The target was the oomycete transcription factor Pcc1.

Target sequence: MTSSTTHPFECEICLTFPEEVDAQYVLQTLEVDDELQPDKIHRTLAVKGTELHVHFEATEIRLLRAAVSSFYDMGVLAARTLLEFKE

Starting nanobody, numbered sequentially rather than by an antibody scheme: QVQLQESGGGLVQAGGSLRLSCAASGGNTGNLVWAWFRQAPGKAREFAAGISSSGGSTDYEDSVKGRFTISRDNAKNTMYLQMNSLKPEDTAVYYCAAVYAIGLPGVDPEDNYQYWGKGTQVTVSS

Folding the sequences together gives this model.
Amino acid sequence: MTSSTTHPFECEICLTFPEEVDAQYVLQTLEVDDELQPDKIHRTLAVKGTELHVHFEATEIRLLRAAVSSFYDMGVLAARTLLEFKE
Amino acid sequence: QVQLQESGGGLVQAGGSLRLSCAASGGNTGNLVWAWFRQAPGKAREFAAGISSSGGSTDYEDSVKGRFTISRDNAKNTMYLQMNSLKPEDTAVYYCAAVYAIGLPGVDPEDNYQYWGKGTQVTVSS
Repeated sequence: MTSSTTHPFECEICLTFPEEVDAQYVLQTLEVDDELQPDKIHRTLAVKGTELHVHFEATEIRLLRAAVSSFYDMGVLAARTLLEFKE
Repeated sequence: QVQLQESGGGLVQAGGSLRLSCAASGGNTGNLVWAWFRQAPGKAREFAAGISSSGGSTDYEDSVKGRFTISRDNAKNTMYLQMNSLKPEDTAVYYCAAVYAIGLPGVDPEDNYQYWGKGTQVTVSS
């Protein structure tokens, strides 16, 4: 088993929404926060039904912690905005 | 609901080329990760090619590398598979598949894809 990069620090997050379109909206909003150091930290987001699945992997724990913290800041804001002004 | 429709399949001689298209309708297609899967007679459906939502990352099954090219046109909500140097072993029903995702390169197991087309038959004669 070989890899050109190794990201030993990982985190999985699953947010559940009332409808699939809510998860899609939050995913679209979070697109603007794409990673700046792709060789050191990688984020994937996927909508599966009404769930937003988020996976982080990083070369260092401090990068993982920062990415997860930023995700909660932006993700919670996006979800709150969507649910309060949904049309 | 996103709906996917394949087209461009048919009969072609070995060594020939085909271009498959997959058109998406009924939703926002800007963050779709796309893939082509294929199912040969008597076999399980298998990944052939995938492309990320930005178009910047592609991946291919080893047996099609160098012969197949996946691409996308987001303005037309369409994904393409250019298939060159076709072999009888490429005979299969080809399905397009999609999921809303960011950062995913389009290689995951087929159960990660939410939307599926009905398939288009490709037959390569020797």

All structures here were predicted, and effects on binding were judged from their computed interfaces, not from experiment.

## Design 1: G103A

The first swap added a methyl group to Gly103 in CDR3, whose backbone hydrogen-bonded to target His42. It scored far below the starting nanobody, which remained the incumbent. The variant had no reliable placement on the target, perhaps because the loop needed glycine's small size or backbone freedom here.

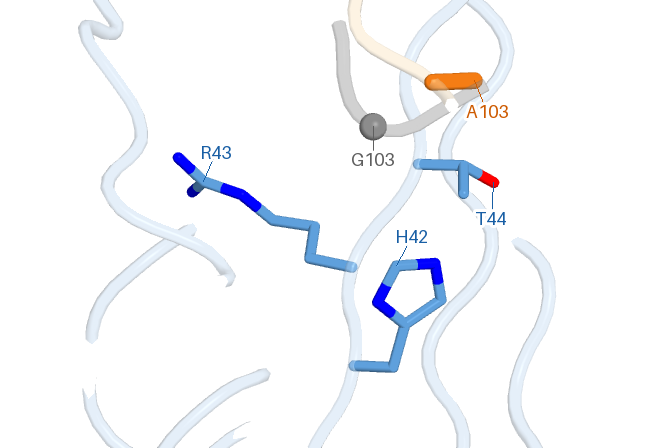
G103A beside target His42, Arg43 and Thr44, with the old residue in gray, the new in orange and the target's in blue. Only one of the repeated predictions is pictured each time, with dashes for its possible hydrogen bonds; a bond that most other predictions lack is treated as absent in the text.

## Design 2: I102Y

Tyrosine replaced CDR3 Ile102, which lay against target Leu27, Glu31 and Leu45 and made a main-chain hydrogen bond with Leu45. This was predicted to be severely damaging. No convincing complex emerged, and the ring was probably too bulky for a site between the target's helix and strand.

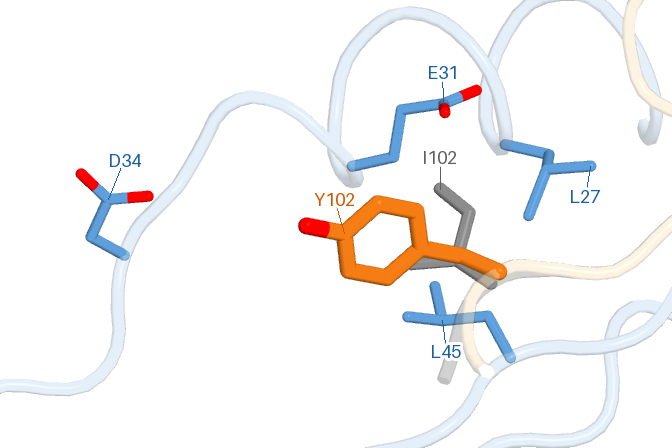
I102Y among target Leu27, Glu31, Asp34 and Leu45.

## Design 3: N112E

Asn112, further along CDR3, only grazed target Lys48 and was changed to glutamate. The swap was predicted to be tolerated, with essentially no change, and was not kept. Glu112 did form a salt bridge with Lys48, but the cost of desolvating both charges may have offset their attraction.

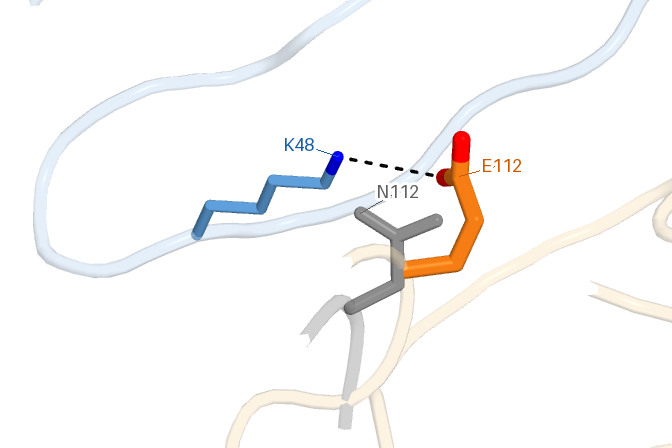
N112E next to target Lys48.

## Design 4: V99S

Serine took the place of CDR3 Val99, which made only marginal contact with target Val47. The design was computed to be highly unfavorable, and its binding mode was uncertain. So slight a contact hardly explained the loss; the valine may instead have supported the loop's own shape.

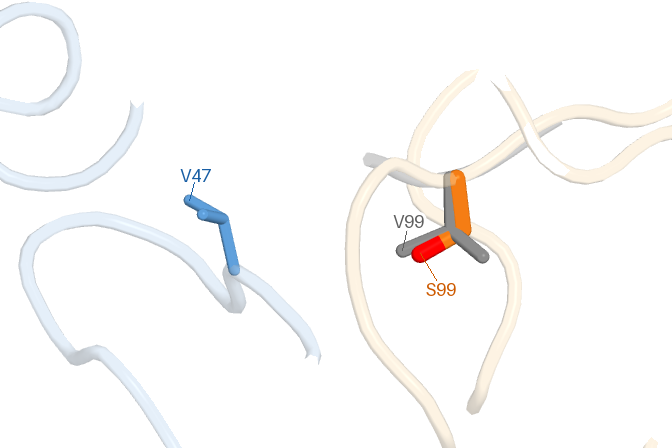
V99S near target Val47, superposed on the earlier design's pose.

## Design 5: Y100K

CDR3 Tyr100, here swapped for lysine, rested on target Gln24 and Val47 and paired its backbone with that of Val47. The result scored well below the incumbent, with no dependable pose. A flexible, charged chain was presumably a poor substitute for a flat ring covering this partly hydrophobic surface.

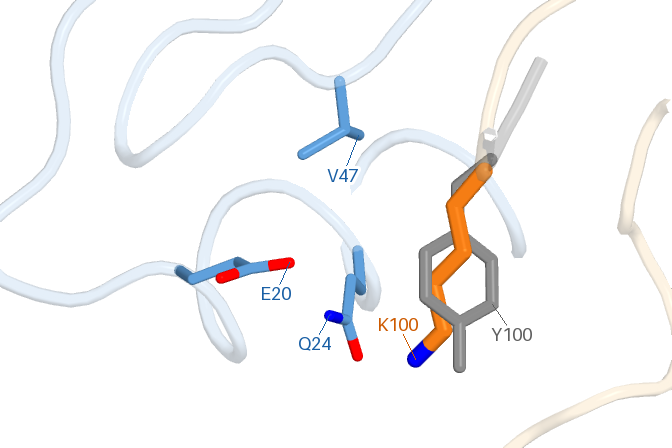
Y100K laid onto the earlier pose, with target Glu20, Gln24 and Val47.

## Design 6: V99F/A101L/I102Y/G103H

Four CDR3 residues were enlarged together. Val99 had brushed target Val47, Ala101 had sat on target Ala46, Ile102 had met target Leu27, Glu31 and Leu45, and Gly103 had bonded to target His42. The combination was predicted to be very damaging and could not be placed with confidence. Crowding seemed likely, although I102Y had already cost heavily alone and the other swaps could not be judged separately.

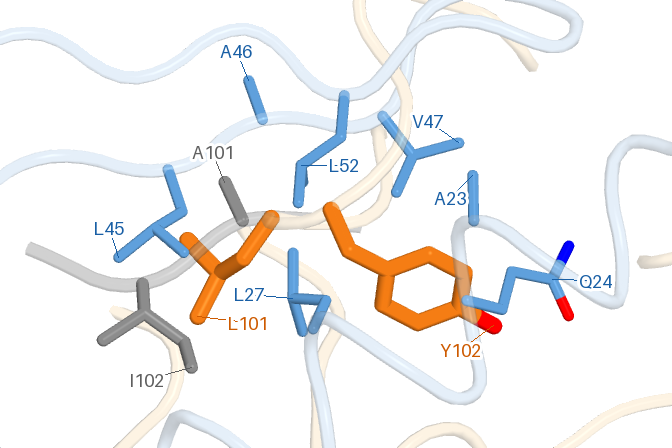
I102Y and A101L overlaid on the earlier pose, with target Leu27, Leu45, Ala46 and Val47.

## Design 7: N31Y/S54R/P105R/Q114V

These swaps spanned all three loops. CDR1 Asn31 had touched target Leu27 and hydrogen-bonded to target Glu31, while CDR3 Gln114 had leaned on target Lys48. Ser54 in CDR2 and Pro105 in CDR3 had no consistent partner. The design scored above the incumbent and replaced it.

Tyr31 kept the hydrogen bond and spread over Leu27, Gln28 and Glu31 of the target helix. Arg54 packed against that same glutamate and formed a salt bridge with it. Arg105 lay against target His42 and hydrogen-bonded to it, and Val114 retained the Lys48 contact. Wider coverage and complementary charge probably helped, though this design alone could not apportion the credit.

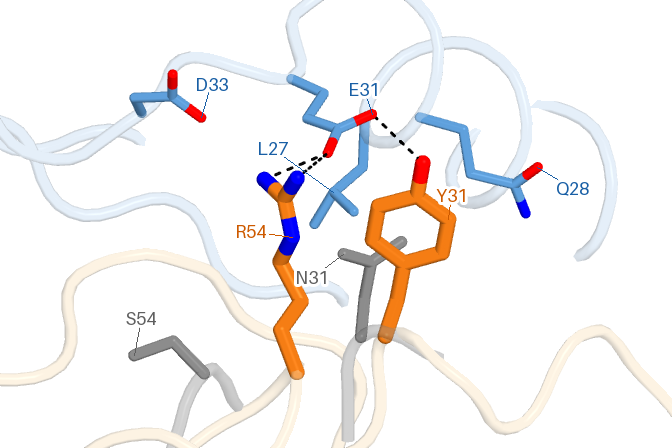
N31Y and S54R with target Leu27, Gln28, Glu31 and Asp33.

## Design 8: R54S/R105P/D111E/V114Q

Arg54, Arg105 and Val114, which contacted target Glu31, His42 and Lys48 respectively, reverted to their starting residues, and Asp111, at the fringe of Lys48, became glutamate. This was computed to be unfavorable. Ser54 and Pro105 made no lasting contacts, and Glu111 stayed peripheral. Gln114 met Lys48 and added a hydrogen bond to the backbone of target Gly49, which apparently did not make up for the missing arginines.

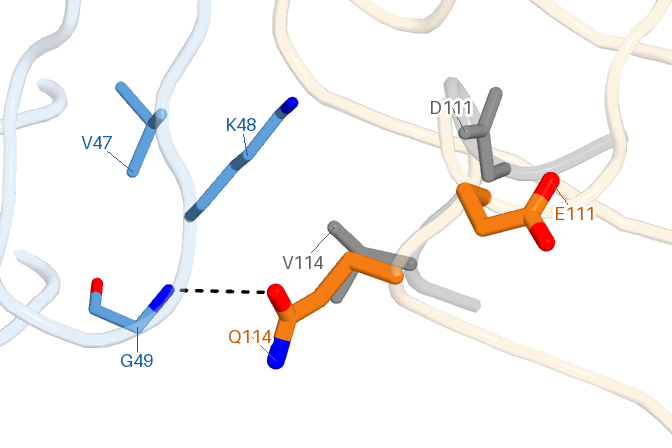
V114Q and D111E beside target Val47, Lys48 and Gly49.

## Design 9: Y31L/R54Y/Y100K/R105Q

This design exchanged Tyr31 on the target helix, Arg54 at target Glu31, Tyr100 over target Gln24 and Val47, and Arg105 at target His42. It scored far below the incumbent, leaving no trustworthy contacts to inspect. Given its earlier result, Y100K may have been enough to cause the drop.

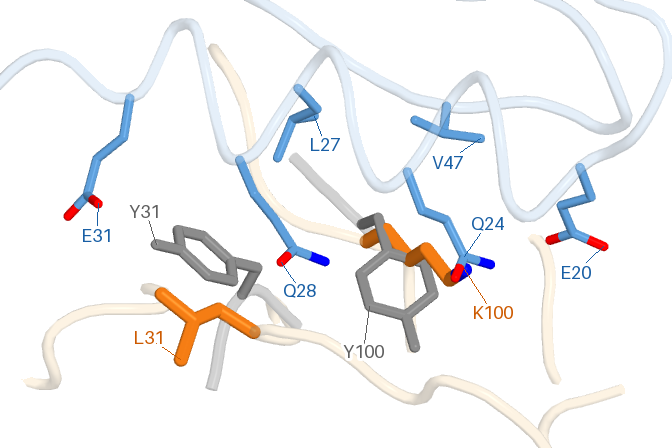
Y100K and Y31L superposed on the earlier pose, with target Gln24, Leu27, Glu31 and Val47.

## Design 10: Y31F/A101P/L104F/N112R

Before these swaps, Tyr31 hydrogen-bonded to target Glu31, Ala101 and Leu104 rested on target Ala46 and Thr44, and Asn112 skimmed target Lys48. Together they were predicted to be strongly damaging, and the complex was poorly defined. Proline could have distorted CDR3, phenylalanine lacked the hydroxyl, and arginine might have repelled Lys48, but none of these effects was isolated.

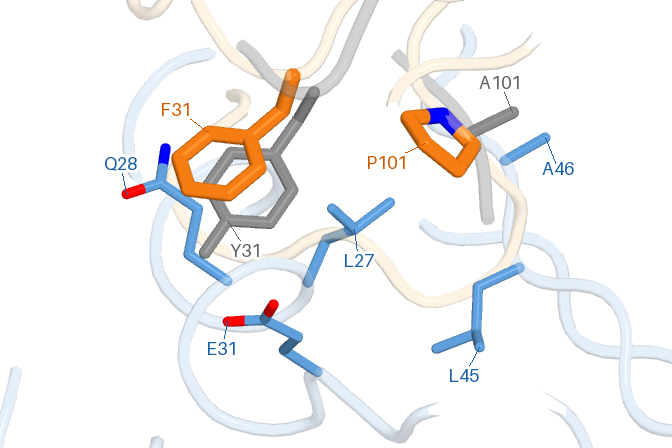
A101P and Y31F laid onto the earlier pose, with target Leu27, Glu31, Leu45 and Ala46.

## Design 11: L104P/R105P/D111E/V114A

Prolines replaced Leu104 and Arg105, the partners of target Thr44 and His42, while Asp111 and Val114 changed beside target Lys48. The set was computed to be very unfavorable. With no credible pose, I could only suspect that consecutive prolines forced the loop away from the target strand.

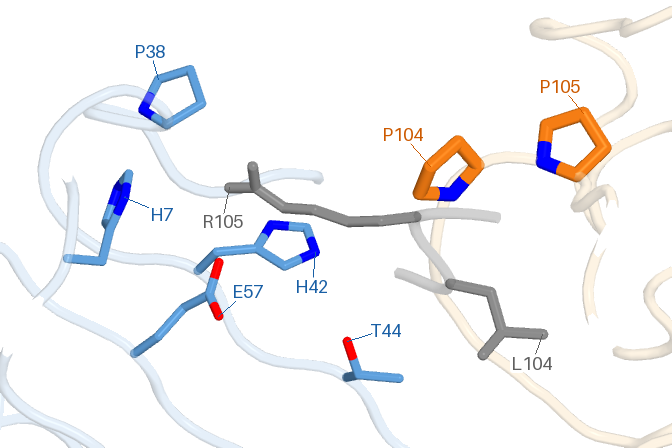
R105P and L104P overlaid on the earlier pose, with target His42, Thr44 and Glu57.

## Design 12: Y31Q/G103N/R105S/Y115K

Every residue swapped here had hydrogen-bonded to the target: Tyr31 to its Glu31, the Gly103 backbone to its His42 and Thr44, Arg105 to its His42, and Tyr115 to its Glu20. The design scored far below the incumbent and found no clear binding mode. Losing glycine was again a plausible cause, though three other polar contacts were also at stake.

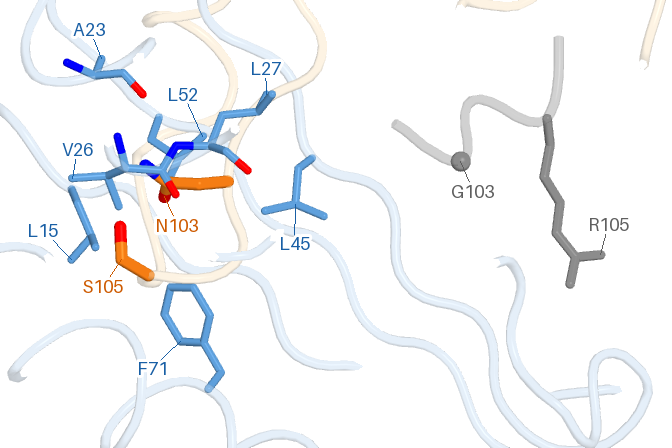
R105S and G103N superposed on the earlier pose, with target residues including Val26, Leu27 and Leu45.

## Design 13: Y31R/I102Q/N112S/Y115R

Tyr31 and Ile102 had shared target Leu27 and Glu31, Asn112 had just reached target Lys48, and Tyr115 had bonded to target Glu20. Replacing all four was predicted to be severely damaging. The new contacts could not be established, but polar side chains at 31 and 102 probably suited the target's leucine patch poorly.

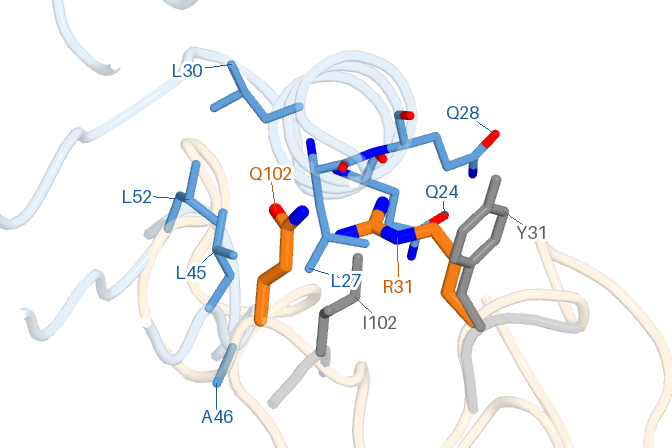
I102Q and Y31R laid onto the earlier pose, with target Leu27, Gln28 and Leu45.

## Design 14: R105P

Arg105, which lay against target His42 and hydrogen-bonded to it, was returned to proline by itself. The reversion was computed to be unfavorable. Pro105 found no regular partner, and Arg54 and Ile102 lost their packing against target Glu31 and Leu45, although Asn112 gained a hydrogen bond to target Lys48. This isolated a contribution from Arg105, which may also have helped seat the rest of the interface.

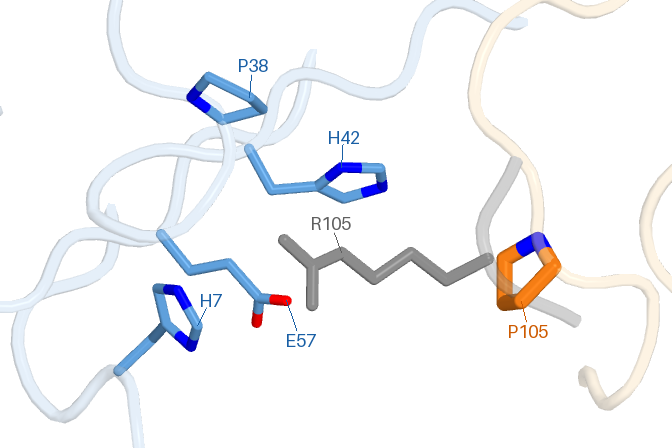
R105P with target His7, Pro38, His42 and Glu57.

## Design 15: G55R

CDR2 Gly55, which had no persistent contact with the target, became arginine. The swap was predicted to be advantageous and was carried forward. Arg55 had no steady partner either, while Ile102 lost its packing against target Leu45 and Arg105 its hydrogen bond to target His42. The contacts therefore did not explain the gain; longer-range attraction to the target's acidic surface was one possibility.

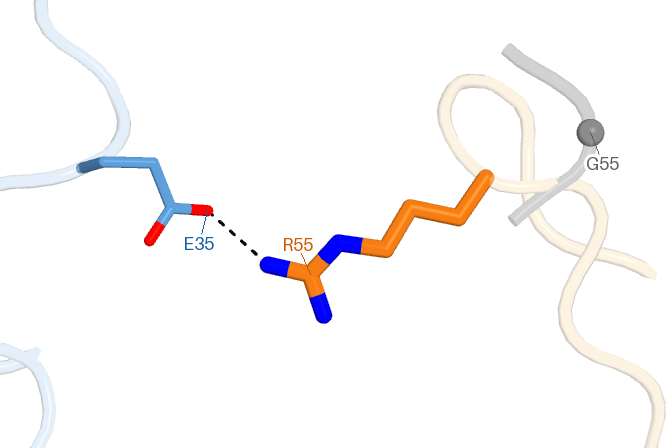
G55R and target Glu35.

## Design 16: V99T

Val99, still only glancing target Val47, was swapped for threonine, which has nearly the same shape. This scored far below the incumbent. Thr99 kept the marginal contact and Ile102 regained its packing against target Leu45, so the interface offered no explanation. Since serine had fared similarly, I inferred that a hydroxyl here unsettled nonpolar packing within the nanobody.

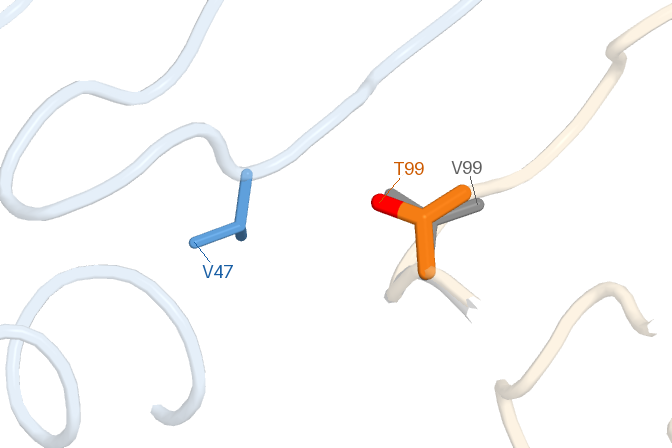
V99T beside target Val47.

## Design 17: V99A/Y100V/A101I/R105S

Three of these swaps fell where Val99, Tyr100 and Ala101 ran along target Val47 and Ala46. The fourth removed Arg105, which now touched target His42 and formed a salt bridge with target Glu57. The design was computed to be highly unfavorable, with no reliable complex. Smaller residues at 99 and 100 may have left gaps while isoleucine crowded Ala46.

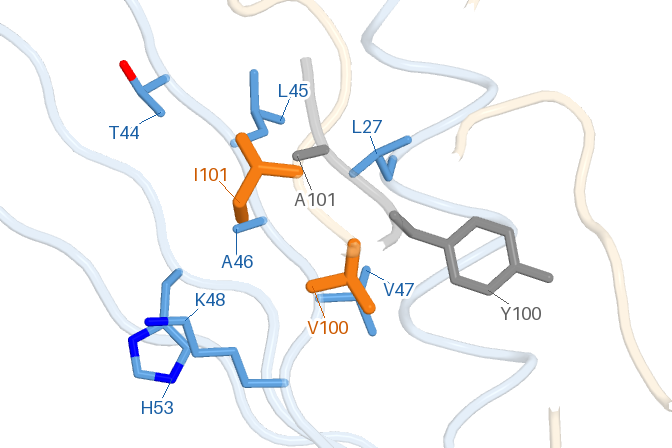
Y100V and A101I overlaid on the earlier pose, with target Leu27, Leu45, Ala46 and Val47.

## Design 18: R55K/G106P/V107S/N112E

None of the residues swapped here, Arg55 in CDR2 and Gly106, Val107 and Asn112 in CDR3, consistently touched the target. The design scored above the incumbent and took its place.

Only Glu112 gained a partner, forming a salt bridge with target Lys48. Ile102 packed against target Leu45 again, while Gly103 lost its bond to target Thr44 and Arg105 its packing against target His42. Because N112E had been neutral in the starting nanobody, the salt bridge could not simply take the credit. Proline may have contributed by stiffening the loop.

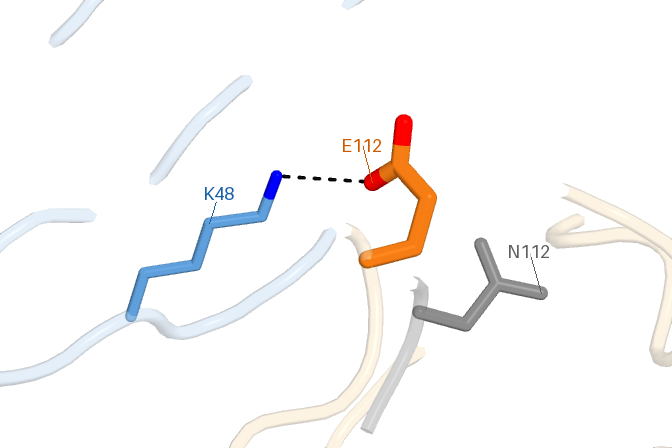
N112E with target Lys48.

## Design 19: Y31R/A101I/I102L/E112Y

Tyr31 had covered the target helix, Ala101 had sat on target Ala46, Ile102 had spanned target Leu27, Glu31 and Leu45, and Glu112 had paired with target Lys48. Swapping them was predicted to be very damaging, and no confident placement remained. Tyrosine could not preserve the salt bridge, and the reshaped side chains at 31, 101 and 102 may have fitted poorly.

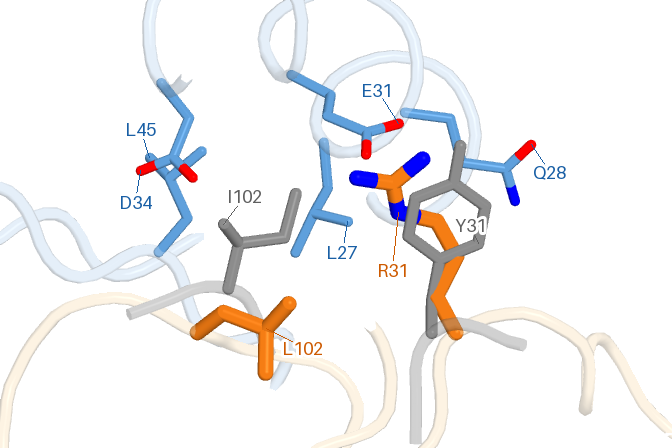
Y31R and I102L superposed on the earlier pose, with target Leu27, Gln28, Glu31 and Leu45.

## What the predictions favored

The best overall was design 18, carrying N31Y/S54R/G55K/P105R/G106P/V107S/N112E/Q114V. It scored far above the starting nanobody, and its interface was predicted with moderate confidence.

Final sequence: QVQLQESGGGLVQAGGSLRLSCAASGGNTGYLVWAWFRQAPGKAREFAAGISSRKGSTDYEDSVKGRFTISRDNAKNTMYLQMNSLKPEDTAVYYCAAVYAIGLRPSDPEDEYVYWGKGTQVTVSS

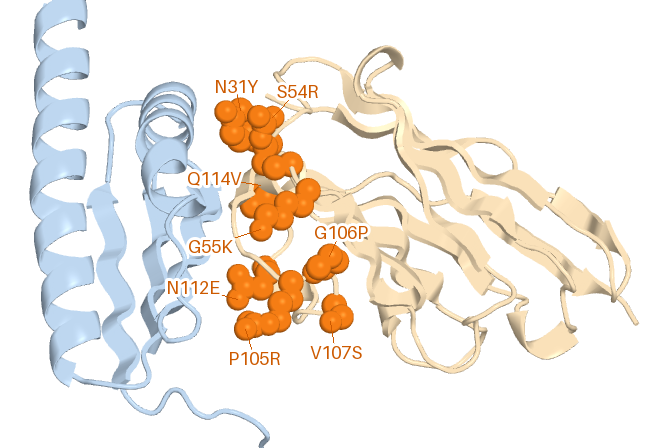
The final complex, with the target in pale blue, the binder in pale orange and side chains changed from the start as orange spheres.

The predictions favored a CDR3 whose backbone paired with the target strand at Leu45 and Val47. That core had an aromatic Tyr100, a small Ala101, a branched hydrophobic Ile102 and Gly103, flanked by nonpolar Val99 and Leu104. Single swaps supported the choices at 99, 100, 102 and 103, whereas 101 and 104 were changed only in combinations.

Around this core, the favored designs laid Tyr31 across the target helix and matched the target's charges: Arg54 to its Glu31, Arg105 to its Glu57 and Glu112 to its Lys48. Val114 also leaned on that lysine, and Tyr115 hydrogen-bonded to target Glu20. Of these outer contacts, only Arg105 showed a computed benefit in isolation, as did arginine at the noncontacting position 55.

The changes to avoid were a hydroxyl at 99, lysine at 100, a large ring at 102 and even a methyl at 103. Every gain in predicted binding left residues 99 to 104 intact and came from changes around them.